# Nanobody design against an ADF-H domain-containing protein from Schistosomatidae

Target sequence: MSELRVAEISEDTADNLKKFKFRKSQNTVALILKIDKEALKIEPEQILEDITLNNLKDSLPYHQPRYILLSYRYEKEDGRVAFPYCLLFSTPMGSATNLKMMYTTSLTNLMHKSGVTKVFELRDLEELSDEWLQENLDRTT

Starting nanobody, numbered sequentially: QVQLQESGGGLVQAGGSLRLSCAASGSVTGLNVLTWYRQAPGKQREWVATMINENMPVYASSVEGRFTLSRDNAKNTVYLQMNSLKPEDTAVYYCNLRQGGVNYWGQGTQVTVSS

Predicted complex (target, then binder):
């Protein structure tokens, strides 16, 4: 018998997920979540409204994982605008192995509570772009 | 209520390949977050890879590019294909399934990579 270190959803995160899910925005919005290793809880770190993916990239650490819930403004070729809801799992190369493990094994709790079905791993922050995200979103439809 | 059984371990030369299987039985509701760990003698257990869902495997940096996860839902089995094996991959490999807040562990399968 061995104990896995799995983080649970904090009350603050649950509240922010509810607000995120029910808000009405005409722009890209991101909720950045972090694991509190001491409490073993997933906590909200930052909410970014009316942002670009470059702004998001600038808000992410290069040496630690993060979860990012994203309501992405996606203007299609025919002019229709959609707001796909997805989860970016940032796992940059500089991240400690034990920390990457903790985020990886805790991801399902967040997927369940958030209702997200589209999850993409971002292993290199330099790859984060509209083109990258749109390709991933189009591949999963 | 869930039983896990690892298989496919053995002795192989460096550069060789093995495929490990983790078969789940009993009250299994799914294979998401099925995780492989390994433990070499005298060392702490090391995370190897996690099958988040059938479309998203995640790997430790030490095995990325060499190891590949896949699964067969009809057989309730997850596979770990291990290529380009190195002596430092020598360990007992364990699978873990977290279901209903409970961690289920297999008994492990030995992998030995000779130089």
């Amino acid at each position: 018998m061995s104990e896995l270190r799995v983080a649970e959803i904090s009350e603050d995160t649950a509240d922010n997920l509810k607000k995120f899910k029910f808000r009405k925005s005409q722009n890209t919005v991101a909720l950045i979540l972090k694991i509190d290793k001491e409490a073993l809880k997933i906590e909200p770190e930052q909410i970014l409204e009316d942002i670009t993916l470059n702004n998001l990239k600038d808000s992410l650490p290069y040496h630690q994982p993060r979860y990012i819930l994203l309501s992405y403004r996606y203007e299609k070729e025919d002019g229709r605008v959609a707001f796909p809801y997805c989860l970016l799992f940032s796992t940059p190369m500089g991240s400690a192995t034990n920390l990457k493990m903790m985020y990886t094994t805790s991801l399902t709790n967040l997927m369940h509570k958030s209702g997200v079905t589209k999850v993409f791993e971002l292993r290199d922050l330099e790859e984060l772009s509209d083109e990258w995200l749109q390709e991933n979103l189009d591949r999963t439809t | 209520q869930v039983q896990l059984q690892e298989s496919g371990g053995g002795l192989v030369q460096a550069g060789g390949s093995l495929r490990l299987s983790c078969a789940a039985s009993g009250s299994v509701t799914g294979l998401n977050v099925l995780t492989w760990y390994r433990q070499a003698p005298g060392k702490q257990r090391e995370w190897v890879a996690t099958m988040i869902n059938e479309n998203m495997p995640v790997y430790a940096s030490s095995v990325e590019g060499r190891f590949t996860l896949s699964r067969d839902n009809a057989k309730n089995t997850v596979y770990l294909q291990m290529n380009s094996l190195k002596p430092e991959d020598t360990a007992v490999y364990y699978c873990n399934l977290r279901q209903g807040g409970v961690n289920y562990w297999g008994q492990g399968t030995q992998v030995t990579v000779s130089s």

All structures and binding changes are computed, by a model that rates predicted interfaces, and none is measured.

## p.Met56Leu

The edit p.Met56Leu, in the binder's CDR2, is predicted to improve binding. Methionine lies against target Phe89, Leu107, Val119 and Glu121, whereas leucine keeps only Val119 and Glu121. The contacts alone do not explain the gain, but a shorter, less flexible hydrophobic side chain may settle more readily on this largely nonpolar patch. Leu56 is carried forward.

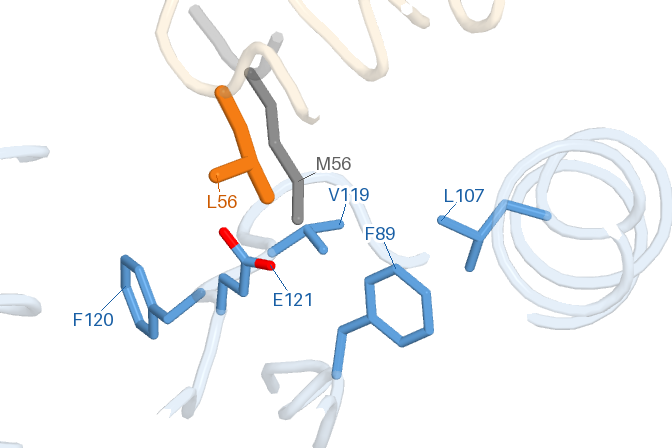
Close-up of p.Met56Leu near target Phe89, Leu107, Val119 and Glu121, with the old side chain gray, the new one orange and target residues blue. These views use one predicted model apiece and draw its polar contacts as dashes; the text goes by what most predictions agree on, which may be fewer bonds.

## p.Arg98Tyr

In CDR3, p.Arg98Tyr is predicted to be advantageous. Arginine touches target Val6 and forms a salt bridge with target Glu8. Tyrosine gives up the bridge but covers both Leu4 and Val6, and its ring plausibly suits these hydrophobic loop residues better. Elsewhere, binder Trp105 gains a hydrogen bond to the backbone of target Ser2, while binder Tyr37 leaves Leu4. Tyr98 joins the best design so far.

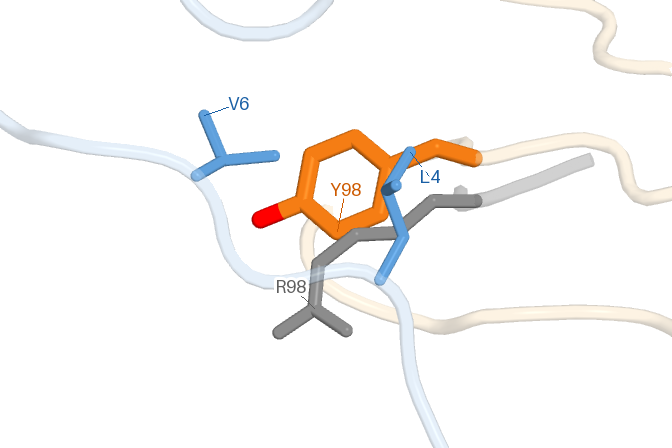
Close-up of p.Arg98Tyr with target Leu4 and Val6, the old binder laid onto the new pose.

## p.Asn53Thr

The CDR2 edit p.Asn53Thr is predicted to be tolerated, with essentially no change in binding. Both asparagine and threonine only graze target Met111, so the exchange seems to have little to act on. Asn53 stays.

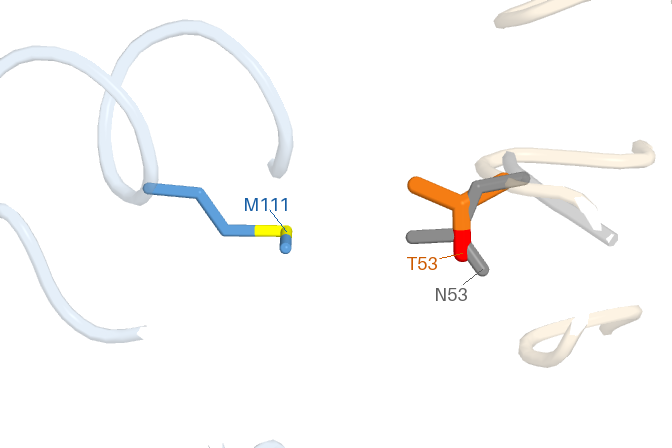
Close-up of p.Asn53Thr beside target Met111.

## p.Thr35Ile

With p.Thr35Ile in CDR1, the variant is inferior by the score. Threonine makes marginal contact with target Thr105. The larger, nonpolar isoleucine meets target Leu4 instead, and binder Trp105 loses its hydrogen bond to target Ser2. The added bulk may disturb how the target's N-terminal segment lies against the binder. Thr35 is retained.

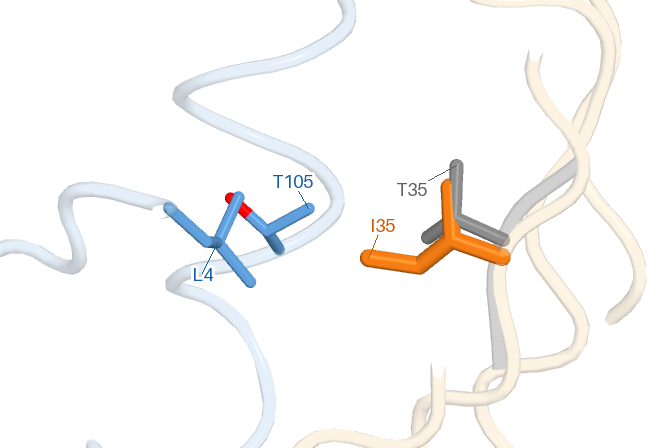
Close-up of p.Thr35Ile with target Leu4 and Thr105.

## p.Ile52Val

The edit p.Ile52Val is predicted to boost binding greatly. Both CDR2 side chains rest on Thr104 and Leu107 in a target helix, so no new contact accounts for the gain. Valine is one carbon smaller and may fit the helix surface with less crowding. The hydrogen bond from binder Trp105 to target Ser2 disappears here too, which suggests that it is dispensable. Val52 is adopted.

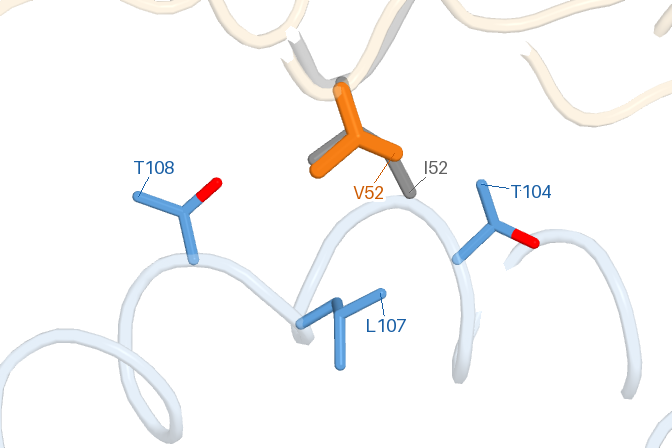
Close-up of p.Ile52Val against target Thr104, Leu107 and Thr108.

## p.Asn103Ile

In CDR3, p.Asn103Ile is predicted to impair binding. Asparagine both touches target Leu4 and hydrogen-bonds to its backbone. Isoleucine preserves the touch, but its side chain has no polar group to make the bond, which probably explains the loss. A hydrophobic target residue can still need a polar partner for its backbone. The binder keeps Asn103.

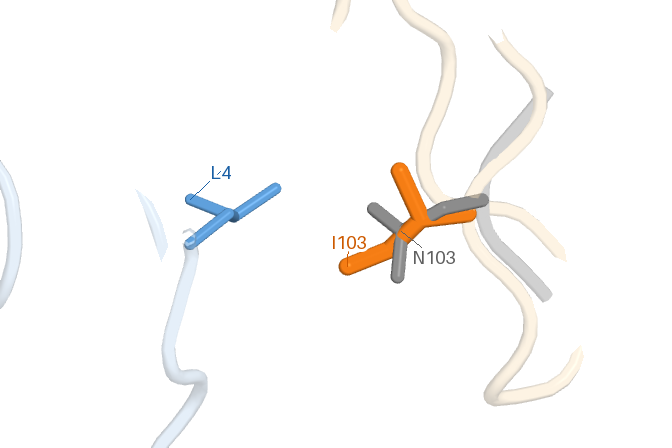
Close-up of p.Asn103Ile beside target Leu4.

## p.Leu56Trp

The edit p.Leu56Trp is predicted to be severely damaging. In the best design so far, leucine nestles against target Leu107 and Val119. With tryptophan, the model finds no reliable placement for the binder, so new contacts cannot be assigned. The large indole ring may exceed the available space. Leu56 remains.

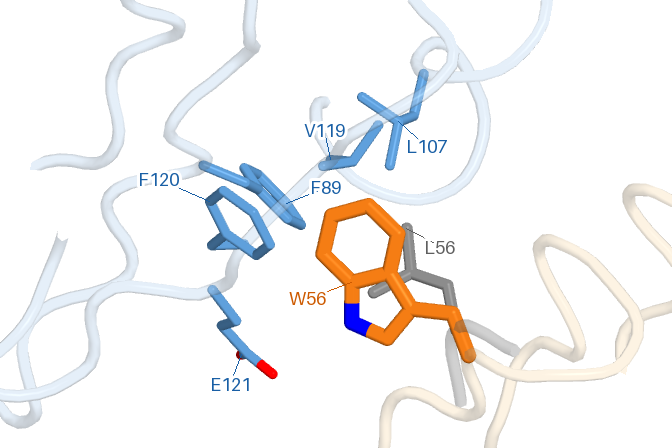
Close-up of p.Leu56Trp among target Phe89, Leu107, Val119 and Glu121.

## p.Asn53Thr alongside Val52

Made in a binder that now carries Val52, p.Asn53Thr is predicted to improve binding. Asparagine only brushes target Met111, but threonine now sits firmly against it, perhaps helped by its methyl group. Binder Val33 also gains contact with target Thr108, while binder Trp105 leaves target Met1. The same edit was neutral beside Ile52, so its value appears to depend on its neighbor. Thr53 is carried forward.

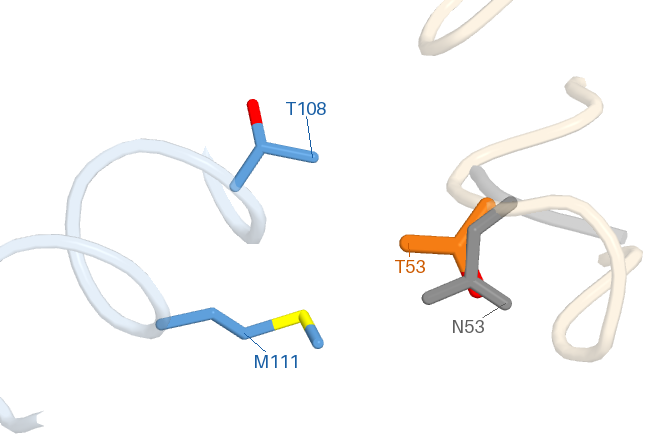
Close-up of p.Asn53Thr with target Thr108 and Met111.

## p.Thr50Leu

The CDR2 edit p.Thr50Leu is predicted to diminish binding sharply. Threonine contacts target Thr104, whereas leucine reaches Met101, Thr104 and Thr105, and the whole pose shifts. Binder Leu31, Leu56 and Trp105 pick up target His112, Glu121 and Glu3, respectively. However, binder Trp47 loses target Lys100 and Thr104, and binder Thr53 loses target Met111. Leucine seems to act as a wedge, making its own contacts at its neighbors' expense. Thr50 stays.

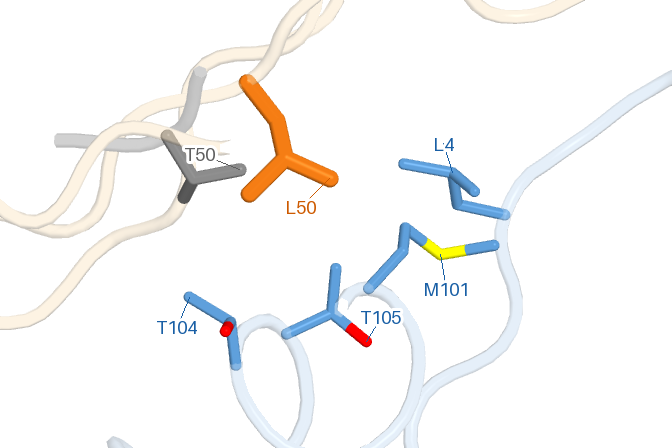
Close-up of p.Thr50Leu near target Met101, Thr104 and Thr105.

## p.Leu56Tyr

The p.Leu56Tyr variant is far inferior by the score. Tyrosine keeps leucine's contacts with target Leu107 and Val119 and adds Phe89 and Glu121, but binder Val58 loses its hold on Phe89. As with methionine, a wider reach goes with a poorer result, suggesting that this patch rewards a compact fit. Leucine is kept.

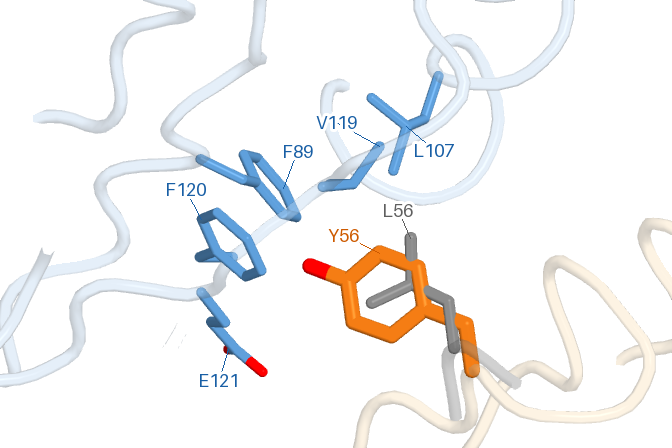
Close-up of p.Leu56Tyr among target Phe89, Leu107, Val119 and Glu121.

## p.Thr50Ile

For p.Thr50Ile, the prediction is strongly impaired binding. Isoleucine adds target Met101 to threonine's contact with Thr104. Binder Trp47 again loses target Lys100 and Thr104, and binder Leu56 loses target Leu107. New contacts from binder Arg45, Tyr94 and Trp105 to target Met1 do not compensate. Isoleucine shares threonine's branching, so greater size or the missing hydroxyl is the likelier problem, as with leucine. Thr50 is unchanged.

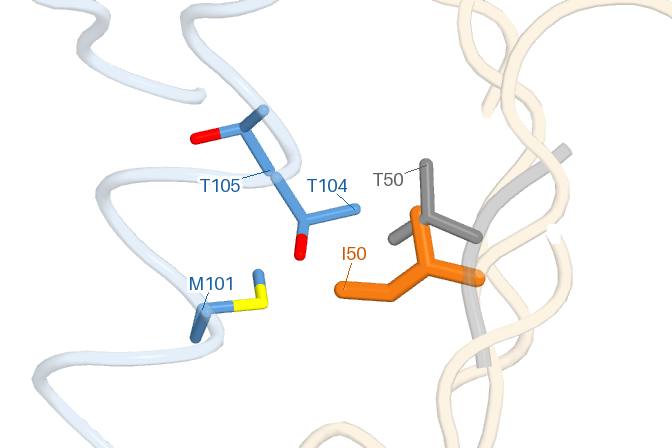
Close-up of p.Thr50Ile near target Met101, Thr104 and Thr105.

## p.Val33Asp

In CDR1, p.Val33Asp is predicted to be highly damaging. Valine lies against target Thr105 and Thr108, whereas the aspartate variant yields no dependable binding arrangement. Burying a carboxylate against these uncharged helix residues would probably cost more in lost hydration than it returns. Val33 is retained.

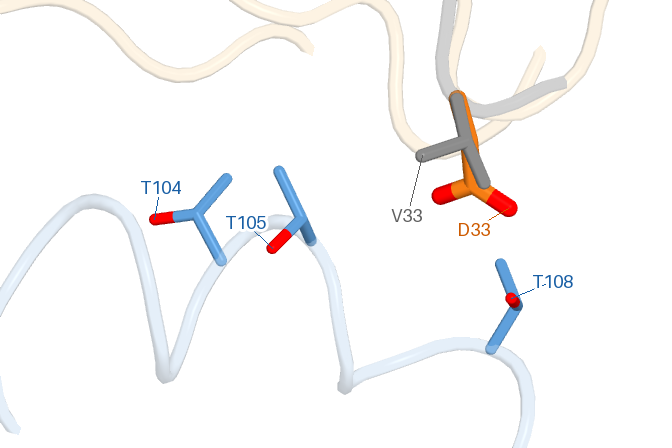
Close-up of p.Val33Asp near target Thr104, Thr105 and Thr108, the variant laid onto the earlier design's pose.

## p.Tyr98Asn

The edit p.Tyr98Asn is predicted to diminish binding. Tyrosine covers target Val6, but asparagine makes no consistent contact with the target, presumably because it is too short and polar. Binder Asn103 also loses target Glu3. Gains elsewhere do not make up for this: binder Val58 meets target Glu121, binder Trp105 meets target Met1, and binder Glu64 forms a salt bridge with target Lys100. Tyr98 stays.

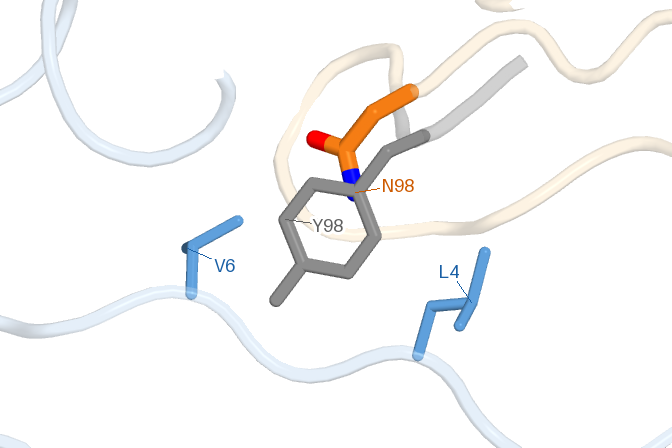
Close-up of p.Tyr98Asn with target Leu4 and Val6.

## p.Leu56Trp alongside Thr53

With Thr53 in place, p.Leu56Trp is again predicted to impair binding severely. This time contacts can be assigned: tryptophan extends beyond leucine's partners, target Leu107 and Val119, to Phe89 and Glu121, and hydrogen-bonds to Glu121. Binder Arg45 also reaches target Met1. Meanwhile, binder Val52, Thr53 and Val58 lose target Thr104, Met111 and Phe89, respectively. The ring appears to prop the rest of CDR2 away from the target. Leu56 is kept.

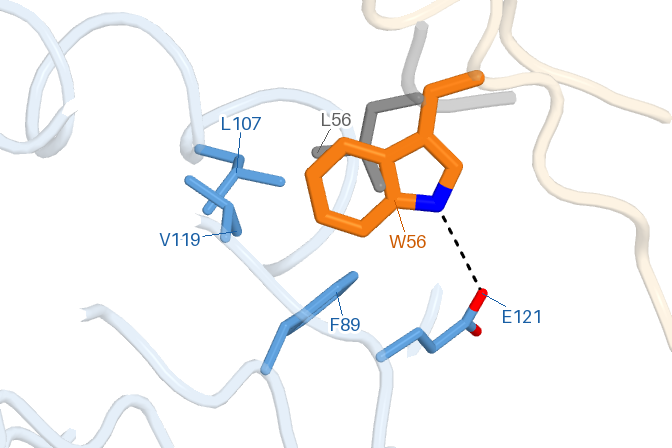
Close-up of p.Leu56Trp among target Phe89, Leu107, Val119 and Glu121.

## p.Val58Lys

By the score, the CDR2 edit p.Val58Lys gives a far inferior variant. Valine touches target Phe89 and Thr104, but with lysine the binder's position becomes uncertain. A long, charged side chain probably suits this partly aromatic site poorly, and nearby target Lys100 and Arg123 could repel it. Val58 remains.

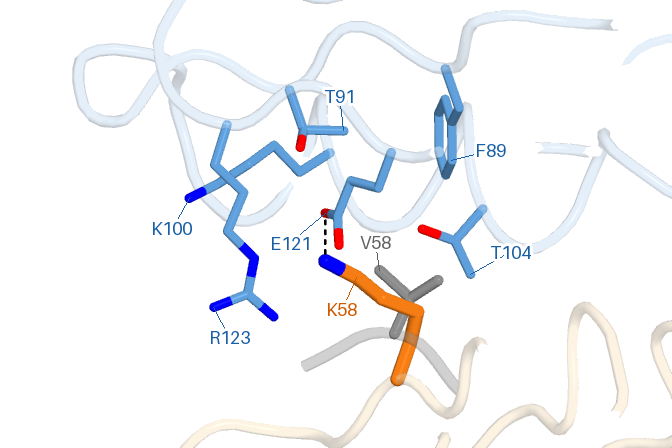
Close-up of p.Val58Lys near target Phe89, Lys100, Thr104, Glu121 and Arg123.

## p.Val52Leu

The edit p.Val52Leu is predicted to diminish binding greatly. Leucine touches the same target residues as valine, Thr104 and Leu107, yet binder Thr53 loses target Met111 and binder Leu56 loses target Leu107. As the comparison with isoleucine also suggests, one extra carbon seems enough to spoil the fit. Val52 stays.

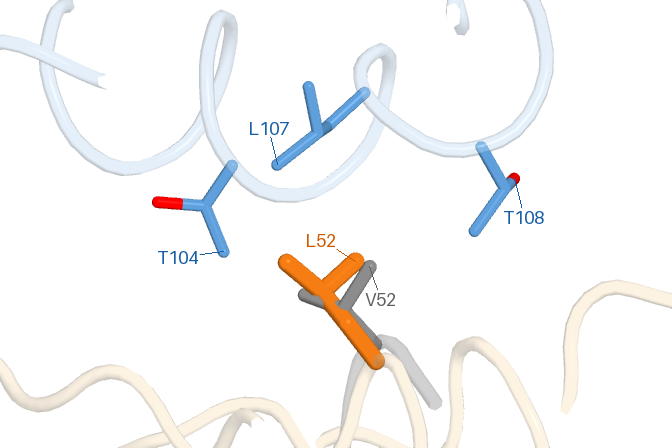
Close-up of p.Val52Leu against target Thr104, Leu107 and Thr108.

## p.Val52Trp

For p.Val52Trp, the predicted effect is severely damaging. Valine's contacts with target Thr104 and Leu107 give way to a complex that cannot be modelled with confidence. A site that seems tight for leucine is unlikely to hold an indole ring. Valine is retained.

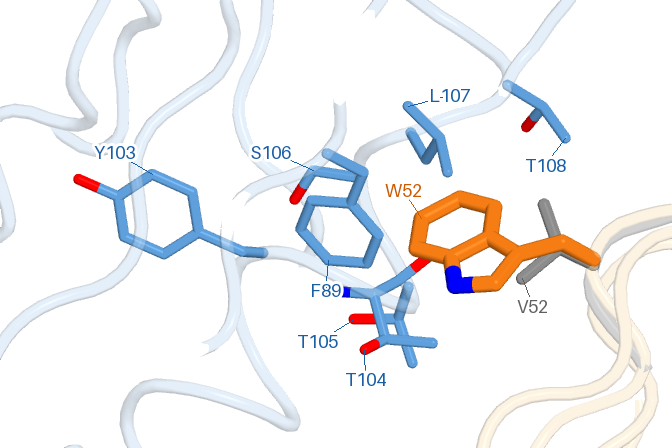
Close-up of p.Val52Trp near target Thr104, Leu107 and Thr108, the variant laid onto the earlier design's pose.

## p.Val52Gln

The edit p.Val52Gln is predicted to impair binding heavily. Where valine fits against target Thr104 and Leu107, glutamine leaves the model without a trustworthy docking position. It probably combines excess length with a polar amide ill suited to the surface of Leu107. Val52 is kept.

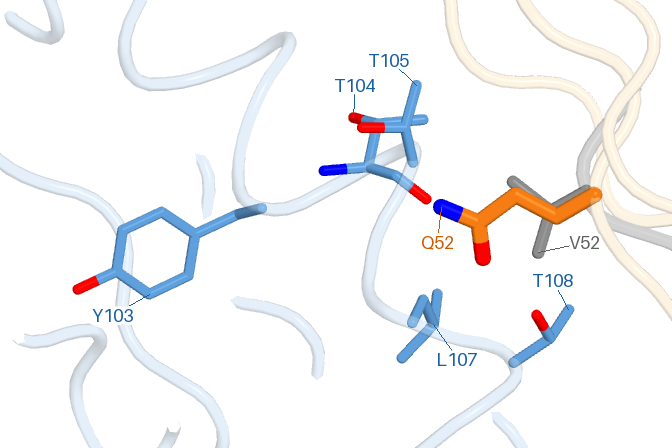
Close-up of p.Val52Gln near target Thr104, Leu107 and Thr108.

## The final design

The best design overall carries p.Ile52Val/p.Asn53Thr/p.Met56Leu/p.Arg98Tyr. It is far superior to the starting nanobody by the score, and its interface is predicted with confidence.

Final sequence: QVQLQESGGGLVQAGGSLRLSCAASGSVTGLNVLTWYRQAPGKQREWVATMVTENLPVYASSVEGRFTLSRDNAKNTVYLQMNSLKPEDTAVYYCNLYQGGVNYWGQGTQVTVSS

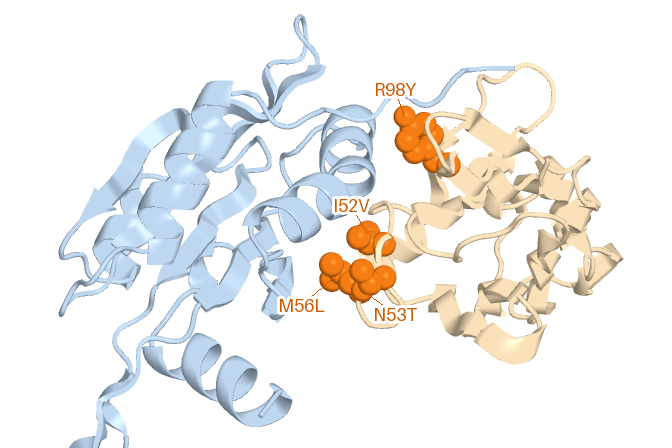
The whole final complex, with the target pale blue, the binder pale orange and the side chains that differ from the start as orange spheres.

## What this target wants from a binder

The predictions favor compact, uncharged side chains against the target's helical face and adjoining strands. Binder Val52 meets target Thr104 and Leu107, Thr50 meets Thr104, and Val33 meets Thr105 and Thr108. Binder Leu56 covers target Leu107 and Val119, while Val58 covers Phe89 and Thr104. Binder Thr53 helps at target Met111 once Val52 is present.

At the target's N-terminal loop, the predictions favor an aromatic residue at binder position 98 over target Val6, and an asparagine at binder position 103 that hydrogen-bonds to the backbone of target Leu4.

Other contacts belong to the modelled interface but are untested by edits. Binder Trp47 spans target Thr97, Lys100, Met101 and Thr104, and binder Tyr37 touches Met101. Binder Tyr59 makes a backbone hydrogen bond with target Lys100, and binder Glu64 forms a salt bridge with target Arg123.

The predictions disfavor larger hydrophobic residues at binder positions 35 and 50, anything bigger than valine at 52, aromatic rings at 56, aspartate at 33 and lysine at 58. Above all, they favor side chains that let their neighbors stay seated over those that merely touch more of the target.